Substitutions in an antibody Fv against malonate decarboxylase acyl carrier protein

The target is the acyl carrier protein of malonate decarboxylase from Acetobacteraceae, possibly one domain of it.

Target sequence: MEKFTISTRAQRPLSGTTRQAILGVVASGNLELLFERIGGDTVEINILTASTGYRTVWEAVIRDFVERTSPGGVRITIHDNGARPDTVMLRLMQGAKMLEMPS

Starting antibody Fv: VH: QVQLVQSGAEVKKPGASVKVSCKASGYTSTNYYDHWVRQAPGQGLEWMGYIDPASDETSYHQNFKDRVTMTRDTSISTAYMELSRLRSDDTAVYYCARYPTVEIPDKLDVIWGQGTTVTVSS VL: DIVMSQSPSSLSASVGDRVTITCKSSQSVKGTWKDVHLFAWYQQKPGKSPKLLIYWASSLQSGVPDRFSGSGSGTDFTLTISSLQPEDFATYYCQQMRHGLTFGQGTKLEIK

Here is the predicted structure of the unmutated complex.
């Protein structure tokens, strides 16, 4: 297990009013994500992964996610048990979209 | 409303393979896992595994890992389960079931197919 | 695997009776982020697919009569039918959704 935090800034706060989203209801042993609003334009991503030595890959995926969605003011907590990078991107996009929905 | 419609009943000989289809109507392809569950005559429900049609990631139960393949064709909203090297104790009703990938606090949208009877006999 | 131990295996009861069915999981089925139990109850009639009754251990599925209720926490869960109706004679399954899906062995509810 490897644990680290990626913190960055987005151009805009993520739109919408939903305060929290959780992904990975079934078979959550592969990839679970918790999205929380924290305000401002900071993006905080806390990663616990079974895949040692992949921090650079995580940073690339997160950079792409932030560029696509501008998820400012969001904390994302990730528990990963070997999900592929494209699956991680899909779940990040889904979670952001859930927060953008009216609550 | 989303419905899951499975392919028709199959009769197979030991050693053969069977491929069951599960077609969804009225849904988008990214918000659920397709699970497969079987039920032998007079027995309970046995989970076989799932496929994520968005990413093609699969997870198979240990008991089926060597013989099952789960695939999808998103262009026709259809998931498939193929079981090889069939034995008489594989006789069962096979269900597809959709479970959401995203948790909504006061909601769980689970949809089951009607089931596909597979009979394996000599 | 999370093993689901359901009790009893069969039950005879009369219309109007109150019945309870219990299920014990071999480990916690709580979600990682919330105090929510990833646990459900299903009803199945012969020749039919399973029908969801209760999700998150205690939440009643839309369209299910309120004589059905679920309770429990940790590893111990209970389905209660407060006043049996003729259409309630069926087999009932508990299910966990925390790591894959596993089901209890079923409880066959029969008319006395």
């Amino acid at each position: 297990m490897e644990k680290f935090t990626i913190s960055t800034r987005a151009q805009r706060p993520l739109s919408g009013t939903t305060r929290q989203a959780i992904l990975g209801v079934v078979a959550s042993g592969n990839l679970e994500l918790l999205f929380e609003r924290i305000g401002g334009d900071t993006v905080e991503i806390n990663i616990l992964t079974a895949s040692t030595g992949y921090r650079t890959v995580w940073e690339a995926v997160i950079r792409d996610f932030v560029e696509r969605t501008s998820p400012g003011g969001v904390r994302i907590t990730i528990h990963d048990n070997g999900a592929r990078p494209d699956t991680v991107m899909l779940r990040l996009m889904q979670g952001a979209k859930m927060l953008e929905m009216p609550s | 409303q989303v419905q899951l419609v499975q392919s028709g009943a199959e009769v197979k000989k030991p050693g053969a393979s069977v491929k069951v289809s599960c077609k969804a109507s009225g849904y988008t392809s990214t918000n659920y896992y397709d699970h497969w569950v079987r039920q032998a005559p007079g027995q309970g429900l046995e989970w076989m595994g799932y496929i994520d049609p968005a990413s093609d990631e699969t997870s198979y139960h240990q008991n089926f890992k060597d013989r099952v393949t789960m695939t999808r064709d998103t262009s026709i909203s259809t998931a498939y389960m193929e079981l090889s090297r069939l034995r008489s104790d594989d006789t069962a009703v096979y269900y597809c079931a959709r479970y959401p990938t995203v948790e909504i606090p006061d909601k769980l949208d689970v949809i089951w197919g009607q089931g596909t009877t597979v009979t394996v006999s000599s | 695997d999370i093993v689901m131990s359901q009790s009893p295996s069969s039950l005879s009861a009369s219309v109007g009776d109150r019945v309870t069915i219990t299920c014990k999981s071999s480990q916690s089925v709580k979600g990682t982020w919330k105090d929510v139990h990833l646990f459900a109850w299903y009803q199945q009639k012969p020749g039919k697919s399973p029908k969801l009754l209760i999700y998150w251990a205690s939440s009643l599925q839309s369209g299910v009569p309120d004589r059905f209720s679920g309770s429990g926490s940790g590893t111990d869960f209970t389905l209660t039918i407060s006043s049996l109706q003729p259409e309630d004679f069926a087999t009932y399954y508990c299910q966990q959704m925390r790591h894959g899906l596993t089901f209890g062995q079923g409880t066959k509810l029969e008319i006395k």

Binder residues carry H: for the heavy chain or L: for the light chain, and target residues have no prefix. Numbering runs sequentially along each chain. All structures and outcomes here come from prediction, and none has been measured.

The site has three parts: strands bearing Q20, I22, E32, L33, L34 and T77 to H79, a loop from G24 to G29, and a helical face bearing T87, L90, R91, Q94 and M98. In the starting design, CDR-L1 lies against the strands, while the heavy chain mainly covers the loop and helical face. Each variant is built on, and compared with, the running best, initially this design.

L:L38F + L:L101Y is predicted to destabilize the complex severely. L:L38 in CDR-L1 only grazes V25, and L:L101 in CDR-L3 has no consistent target contact. The variant cannot be placed reliably on the target, so crowding by the larger rings is only a guess.

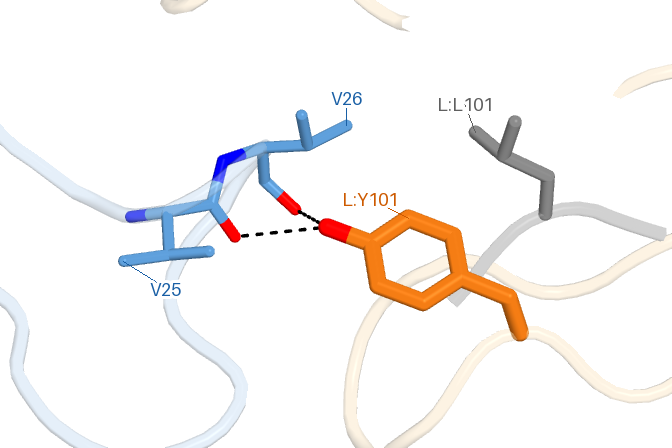
L:L101Y near V25 and V26, with the old side chain gray, the new one orange and target residues blue. Only one of the repeated predictions is pictured each time, with dashes for its possible hydrogen bonds; some don't hold up in repeat predictions, and the text doesn't count them.

L:M97V + L:R98Y comes out far behind in the prediction. In CDR-L3, L:M97 skims V25 to A27, and L:R98 forms a salt bridge with E32. Tyrosine cannot supply that charge, but without a dependable model of the complex, neither substitution can be singled out.

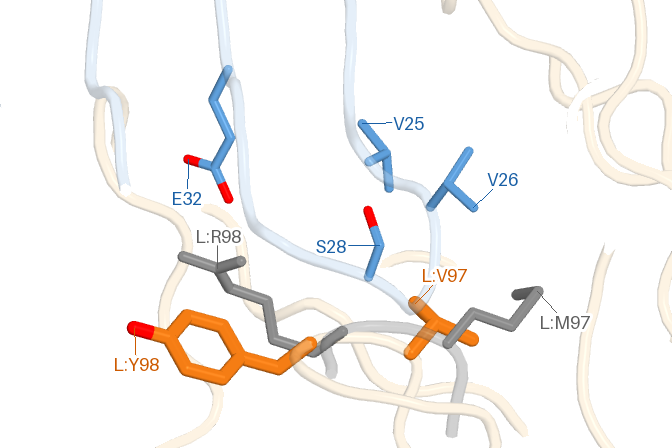
L:M97V + L:R98Y with V25, V26, S28 and E32.

With H:N31T + L:L101Y, predicted binding diminishes sharply. H:N31 in CDR-H1 hydrogen-bonds to Q94, and the variant's binding position is uncertain. L:L101Y has now appeared in two large setbacks, which makes it suspect, although it is not tested alone.

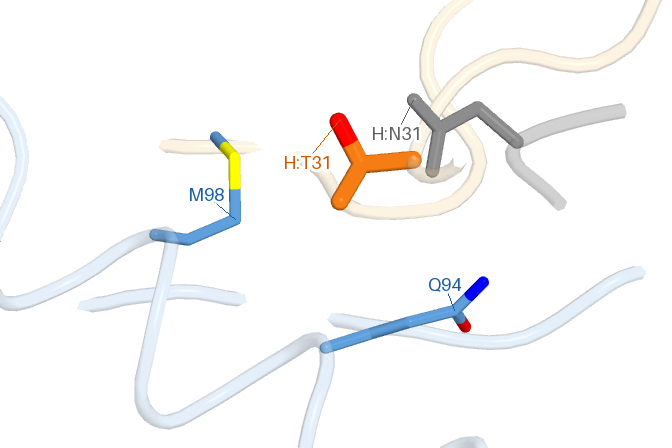
H:N31T beside Q94 and M98.

L:W33L + L:R98K leaves predicted binding about the same. The CDR-L1 tryptophan spreads over I22, E32, L33, L34, T77 and H79, whereas leucine covers just E32, L33 and H79. Lysine gives up the E32 salt bridge. Apparently neither the large ring nor that bridge is indispensable.

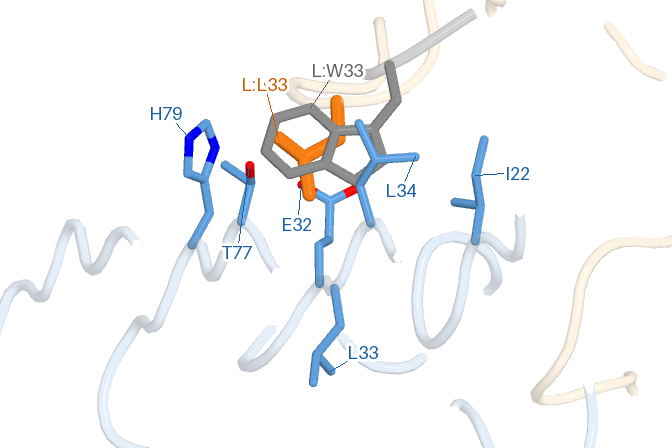
L:W33L against I22, E32, L33, L34, T77 and H79.

For H:S55M + H:E57T, the modelled interface deteriorates. In CDR-H2, H:S55 makes a backbone hydrogen bond with R84, while H:E57 rests against R84 and hydrogen-bonds to T87. This polar patch may suit the original pair better, but the variant's contacts cannot be assigned with confidence.

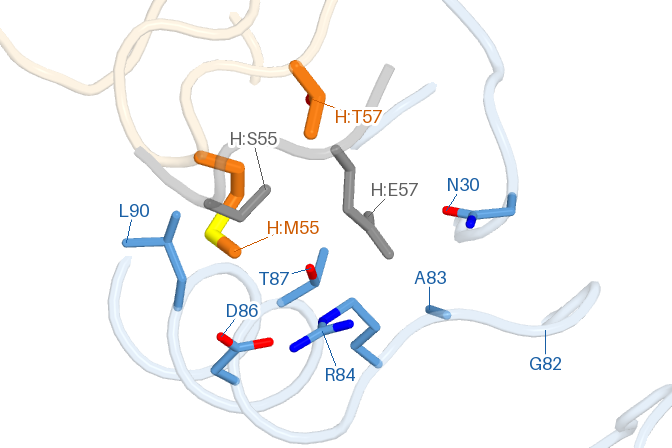
H:S55M + H:E57T near R84, D86, T87 and L90.

H:E103N + L:T32H is predicted to boost binding and becomes the running best. In CDR-H3, asparagine keeps glutamate's backbone pairing and packing with I22 but lets go of V25. In CDR-L1, threonine's hydrogen bond to E32 gives way to a histidine that lies against E32 and H79 and hydrogen-bonds to H79. A polar ring plausibly suits this polar stretch of strand, though either substitution could be responsible. H:V102 also gains Q94, and H:P105 reaches Q20.

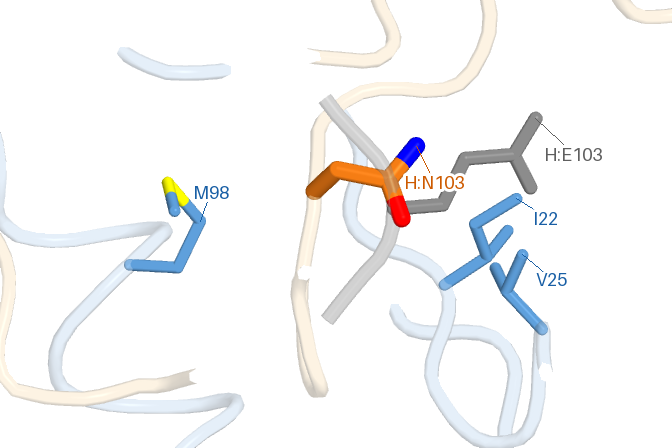
H:E103N with I22, V25 and M98.

H:V102L + L:G31H comes out roughly level in the prediction and is not kept. Valine sits against L23, Q94 and M98, which leucine only brushes, while histidine adds a V25 contact that glycine lacks. Contacts also shift around CDR-H2, and the gains and losses may cancel.

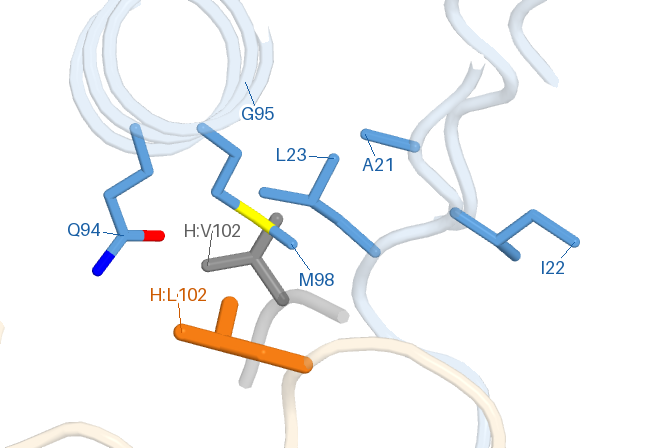
H:V102L among I22, L23, Q94 and M98.

With L:G31M + L:W33L, the modelled interface improves greatly, giving a new running best. Methionine puts a flexible hydrophobic side chain on I22 and V25, where glycine has none to offer. Leucine leaves I22, keeps E32, L33 and L34, extends to T77, I78 and H79, and adds a backbone hydrogen bond with E32. New hydrogen bonds also reach the backbone of V26 and S28, while the L:R98 salt bridge disappears. L:W33L brought no gain in its earlier pairing, which suggests that methionine, or the combination in this background, matters.

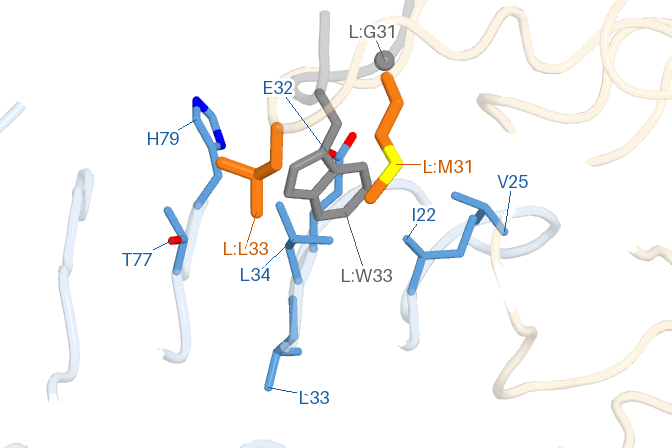
L:G31M + L:W33L against I22, V25, E32, L34 and H79.

L:L33N + L:K34R is predicted to destabilize the complex greatly. Asparagine keeps the backbone bond with E32 and adds a hydrogen bond to the T77 backbone, but loses leucine's packing against E32, L33, I78 and H79. Arginine preserves lysine's hydrogen bond to Q20 and adds L34. The likely lesson is that a new hydrogen bond does not repay the loss of broad nonpolar packing.

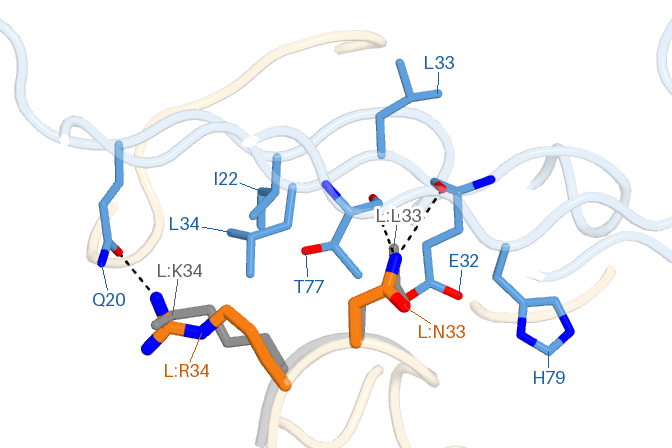
L:L33N + L:K34R with Q20, E32, L34, T77 and H79.

H:Y33R + H:I104G comes out behind in the prediction. The CDR-H1 tyrosine rests on V26 and A27 and hydrogen-bonds to R91. Arginine bonds to the V26 backbone instead, but brings a positive charge close to R91, which is probably unfavorable. H:I104 touches the target only lightly, as does its replacement, though glycine might loosen CDR-H3.

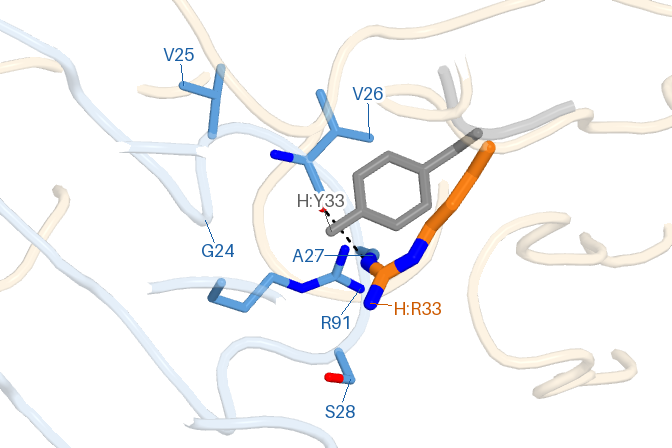
H:Y33R beside V26, A27 and R91.

The pair H:Y33L + H:Y50I is predicted to diminish binding. Leucine still covers V26 and A27, and isoleucine still meets A27, but the tyrosines' hydrogen bonds to R91 and the S28 backbone are gone. The cost could lie in those bonds or in exchanging flat rings for branched side chains.

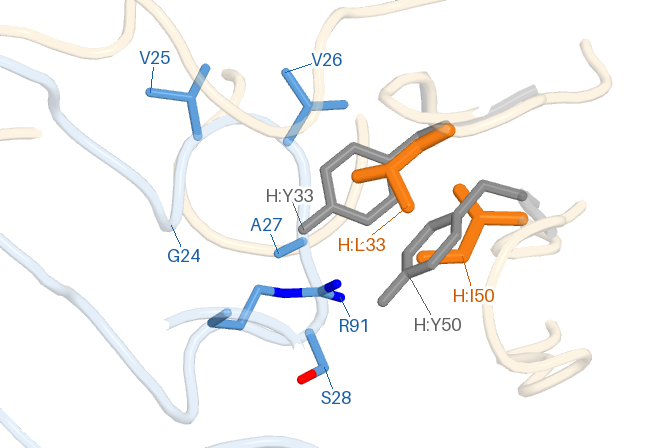
H:Y33L + H:Y50I around V26, A27, S28 and R91.

H:Y50F + L:V36I comes out ahead in the prediction and takes over as the running best. Phenylalanine stays on A27 without the S28 hydrogen bond, so that bond appears expendable. In CDR-L1, isoleucine just reaches I22, where valine has no lasting target contact. These small changes do not clearly explain the gain.

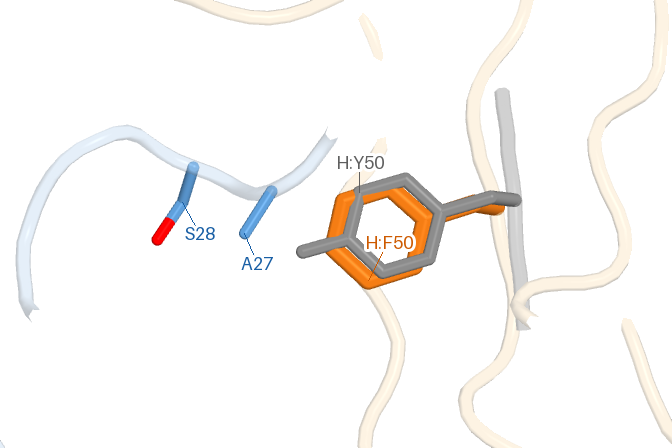
H:Y50F next to A27 and S28.

Under L:M31L + L:H32S, the modelled interface deteriorates badly. Leucine retains I22 and E32 but misses V25. Serine hydrogen-bonds to E32 and H79 without the packing that histidine provides. The L:R98 salt bridge returns, yet added polar contacts again seem a poor exchange for surface coverage.

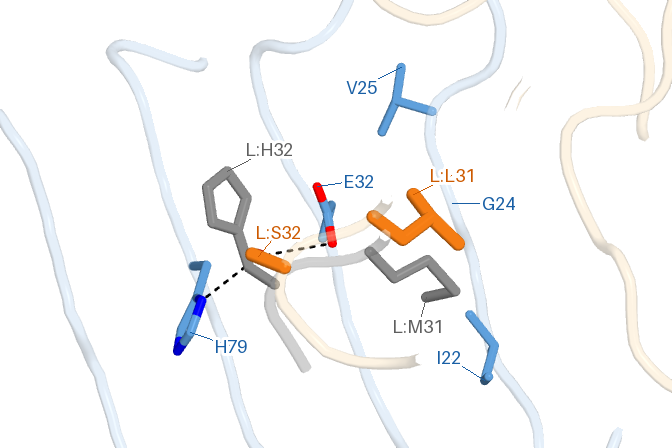
L:M31L + L:H32S with I22, V25, E32 and H79.

H:F50P + H:N103L is predicted to diminish binding steeply. Proline abandons A27, while leucine keeps asparagine's contacts with I22 and adds V25. Proline is the likelier culprit, since it also lacks a backbone NH and may distort the start of CDR-H2, but its effect is not isolated.

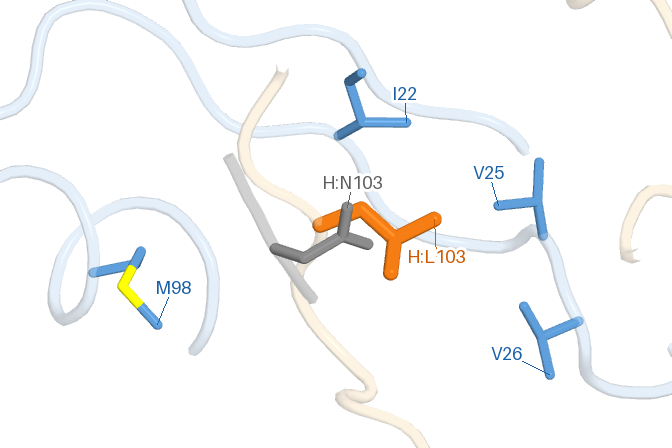
H:N103L near I22, V25, V26 and M98.

L:M31V + L:L33S falls far behind in the prediction. Valine holds I22 but loses V25 and E32, and serine keeps none of leucine's contacts across the strands. Neighboring L:H32 and L:K34 lose their hydrogen bonds to E32 and Q20, although L:K34 finds a salt bridge with E36. The shorter side chains appear to unseat CDR-L1.

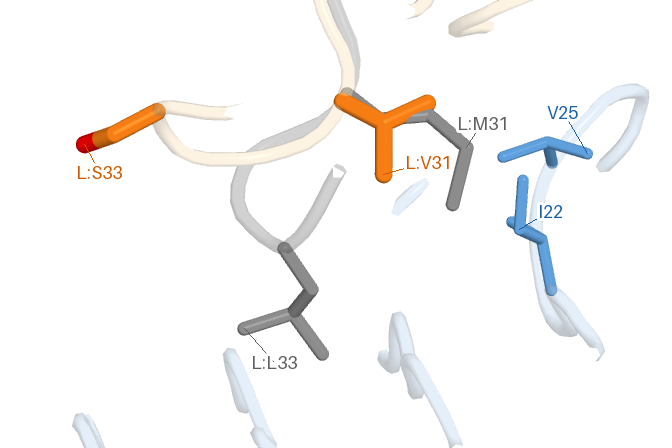
L:M31V + L:L33S near I22 and V25, with the old binder superimposed on the new pose.

H:E57Y + L:K34Q is predicted to destabilize the complex. Tyrosine loses glutamate's hydrogen bond to T87 and finds no regular partner, while glutamine trades lysine's bond to Q20 for contact with L34. One or both of these polar links probably contribute.

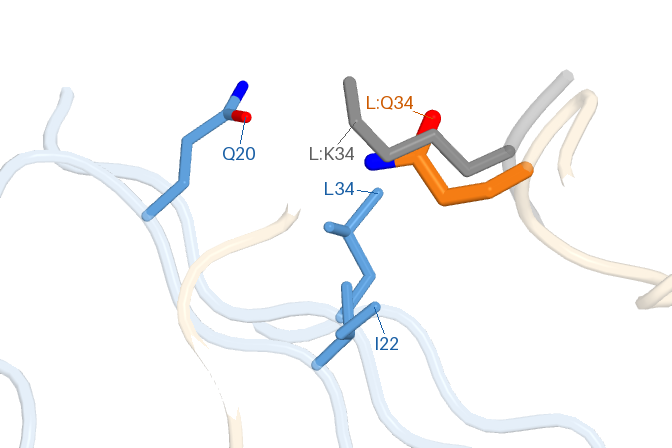
L:K34Q with Q20, I22 and L34.

With H:T101V + L:R98K, predicted binding is essentially unchanged, and the running best stands. In CDR-H3, valine settles against R91, where threonine makes only glancing target contacts, but H:V102 loses Q94. Lysine, like the arginine it replaces, merely skirts the target loop.

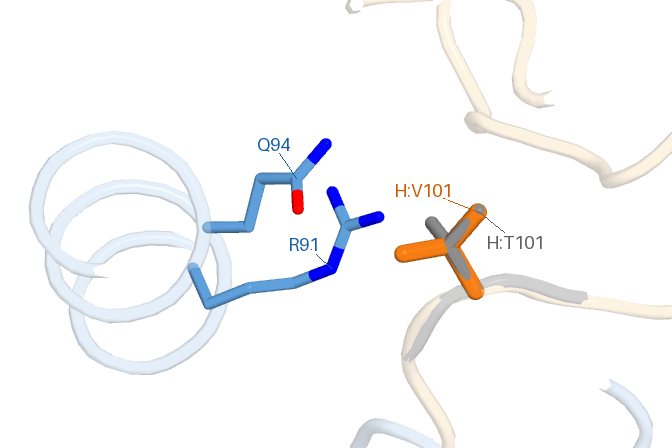
H:T101V beside R91 and Q94.

H:Y33Q + L:R98Y comes out about even in the prediction and is not carried forward. Glutamine has only faint contact with V26, A27 and R91, and the new light-chain tyrosine is as peripheral as the arginine. The contacts do not explain why losing the packing and hydrogen bond of H:Y33 seems to cost so little. The result cautions against blaming earlier setbacks on that loss, or on L:R98Y, alone.

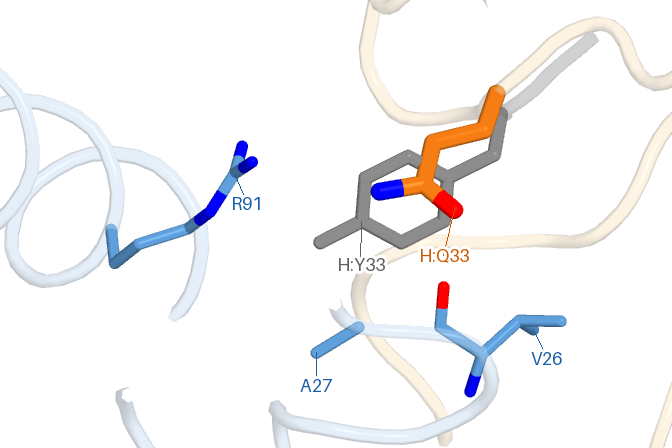
H:Y33Q with V26, A27 and R91.

The best design overall carries H:Y50F + H:E103N + L:G31M + L:T32H + L:W33L + L:V36I. It comes out far ahead of the start in the prediction, with a confidently modelled interface.

Its sequence: VH: QVQLVQSGAEVKKPGASVKVSCKASGYTSTNYYDHWVRQAPGQGLEWMGFIDPASDETSYHQNFKDRVTMTRDTSISTAYMELSRLRSDDTAVYYCARYPTVNIPDKLDVIWGQGTTVTVSS VL: DIVMSQSPSSLSASVGDRVTITCKSSQSVKMHLKDIHLFAWYQQKPGKSPKLLIYWASSLQSGVPDRFSGSGSGTDFTLTISSLQPEDFATYYCQQMRHGLTFGQGTKLEIK

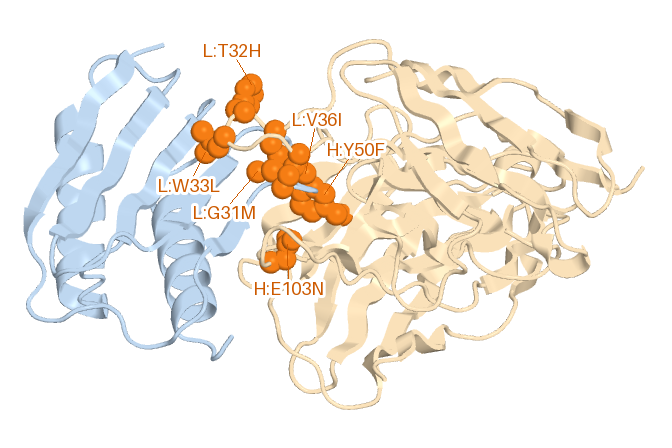
The whole final complex, with the target pale blue, the binder pale orange and side chains that differ from the start as orange spheres.

Above all, the predictions favor a CDR-L1 that fits closely over the target's strands. That means a long, flexible hydrophobic side chain at L:31 spanning I22 and V25, a polar ring at L:32 against E32 and H79, and leucine at L:33 bridging E32 to L34 and T77 to H79. Pairs that shorten these side chains fare much worse, even when they add hydrogen bonds.

Elsewhere, the favored design puts an aromatic ring at H:50 on A27, pairs the backbone of H:103 with I22, and keeps long polar side chains at H:57 and L:34 for T87 and Q20. It also holds R91 with H:D52 and V26 with H:H35 and H:Y99, although no variant tests those positions. H:33, H:101, H:102 and L:98 tolerate some change, and a salt bridge to E32 appears optional. Because the substitutions come in pairs, the warnings are inferences: the predictions argue against a small polar residue at L:33, positive charge at H:33 beside R91, proline at H:50 and tyrosine at L:101.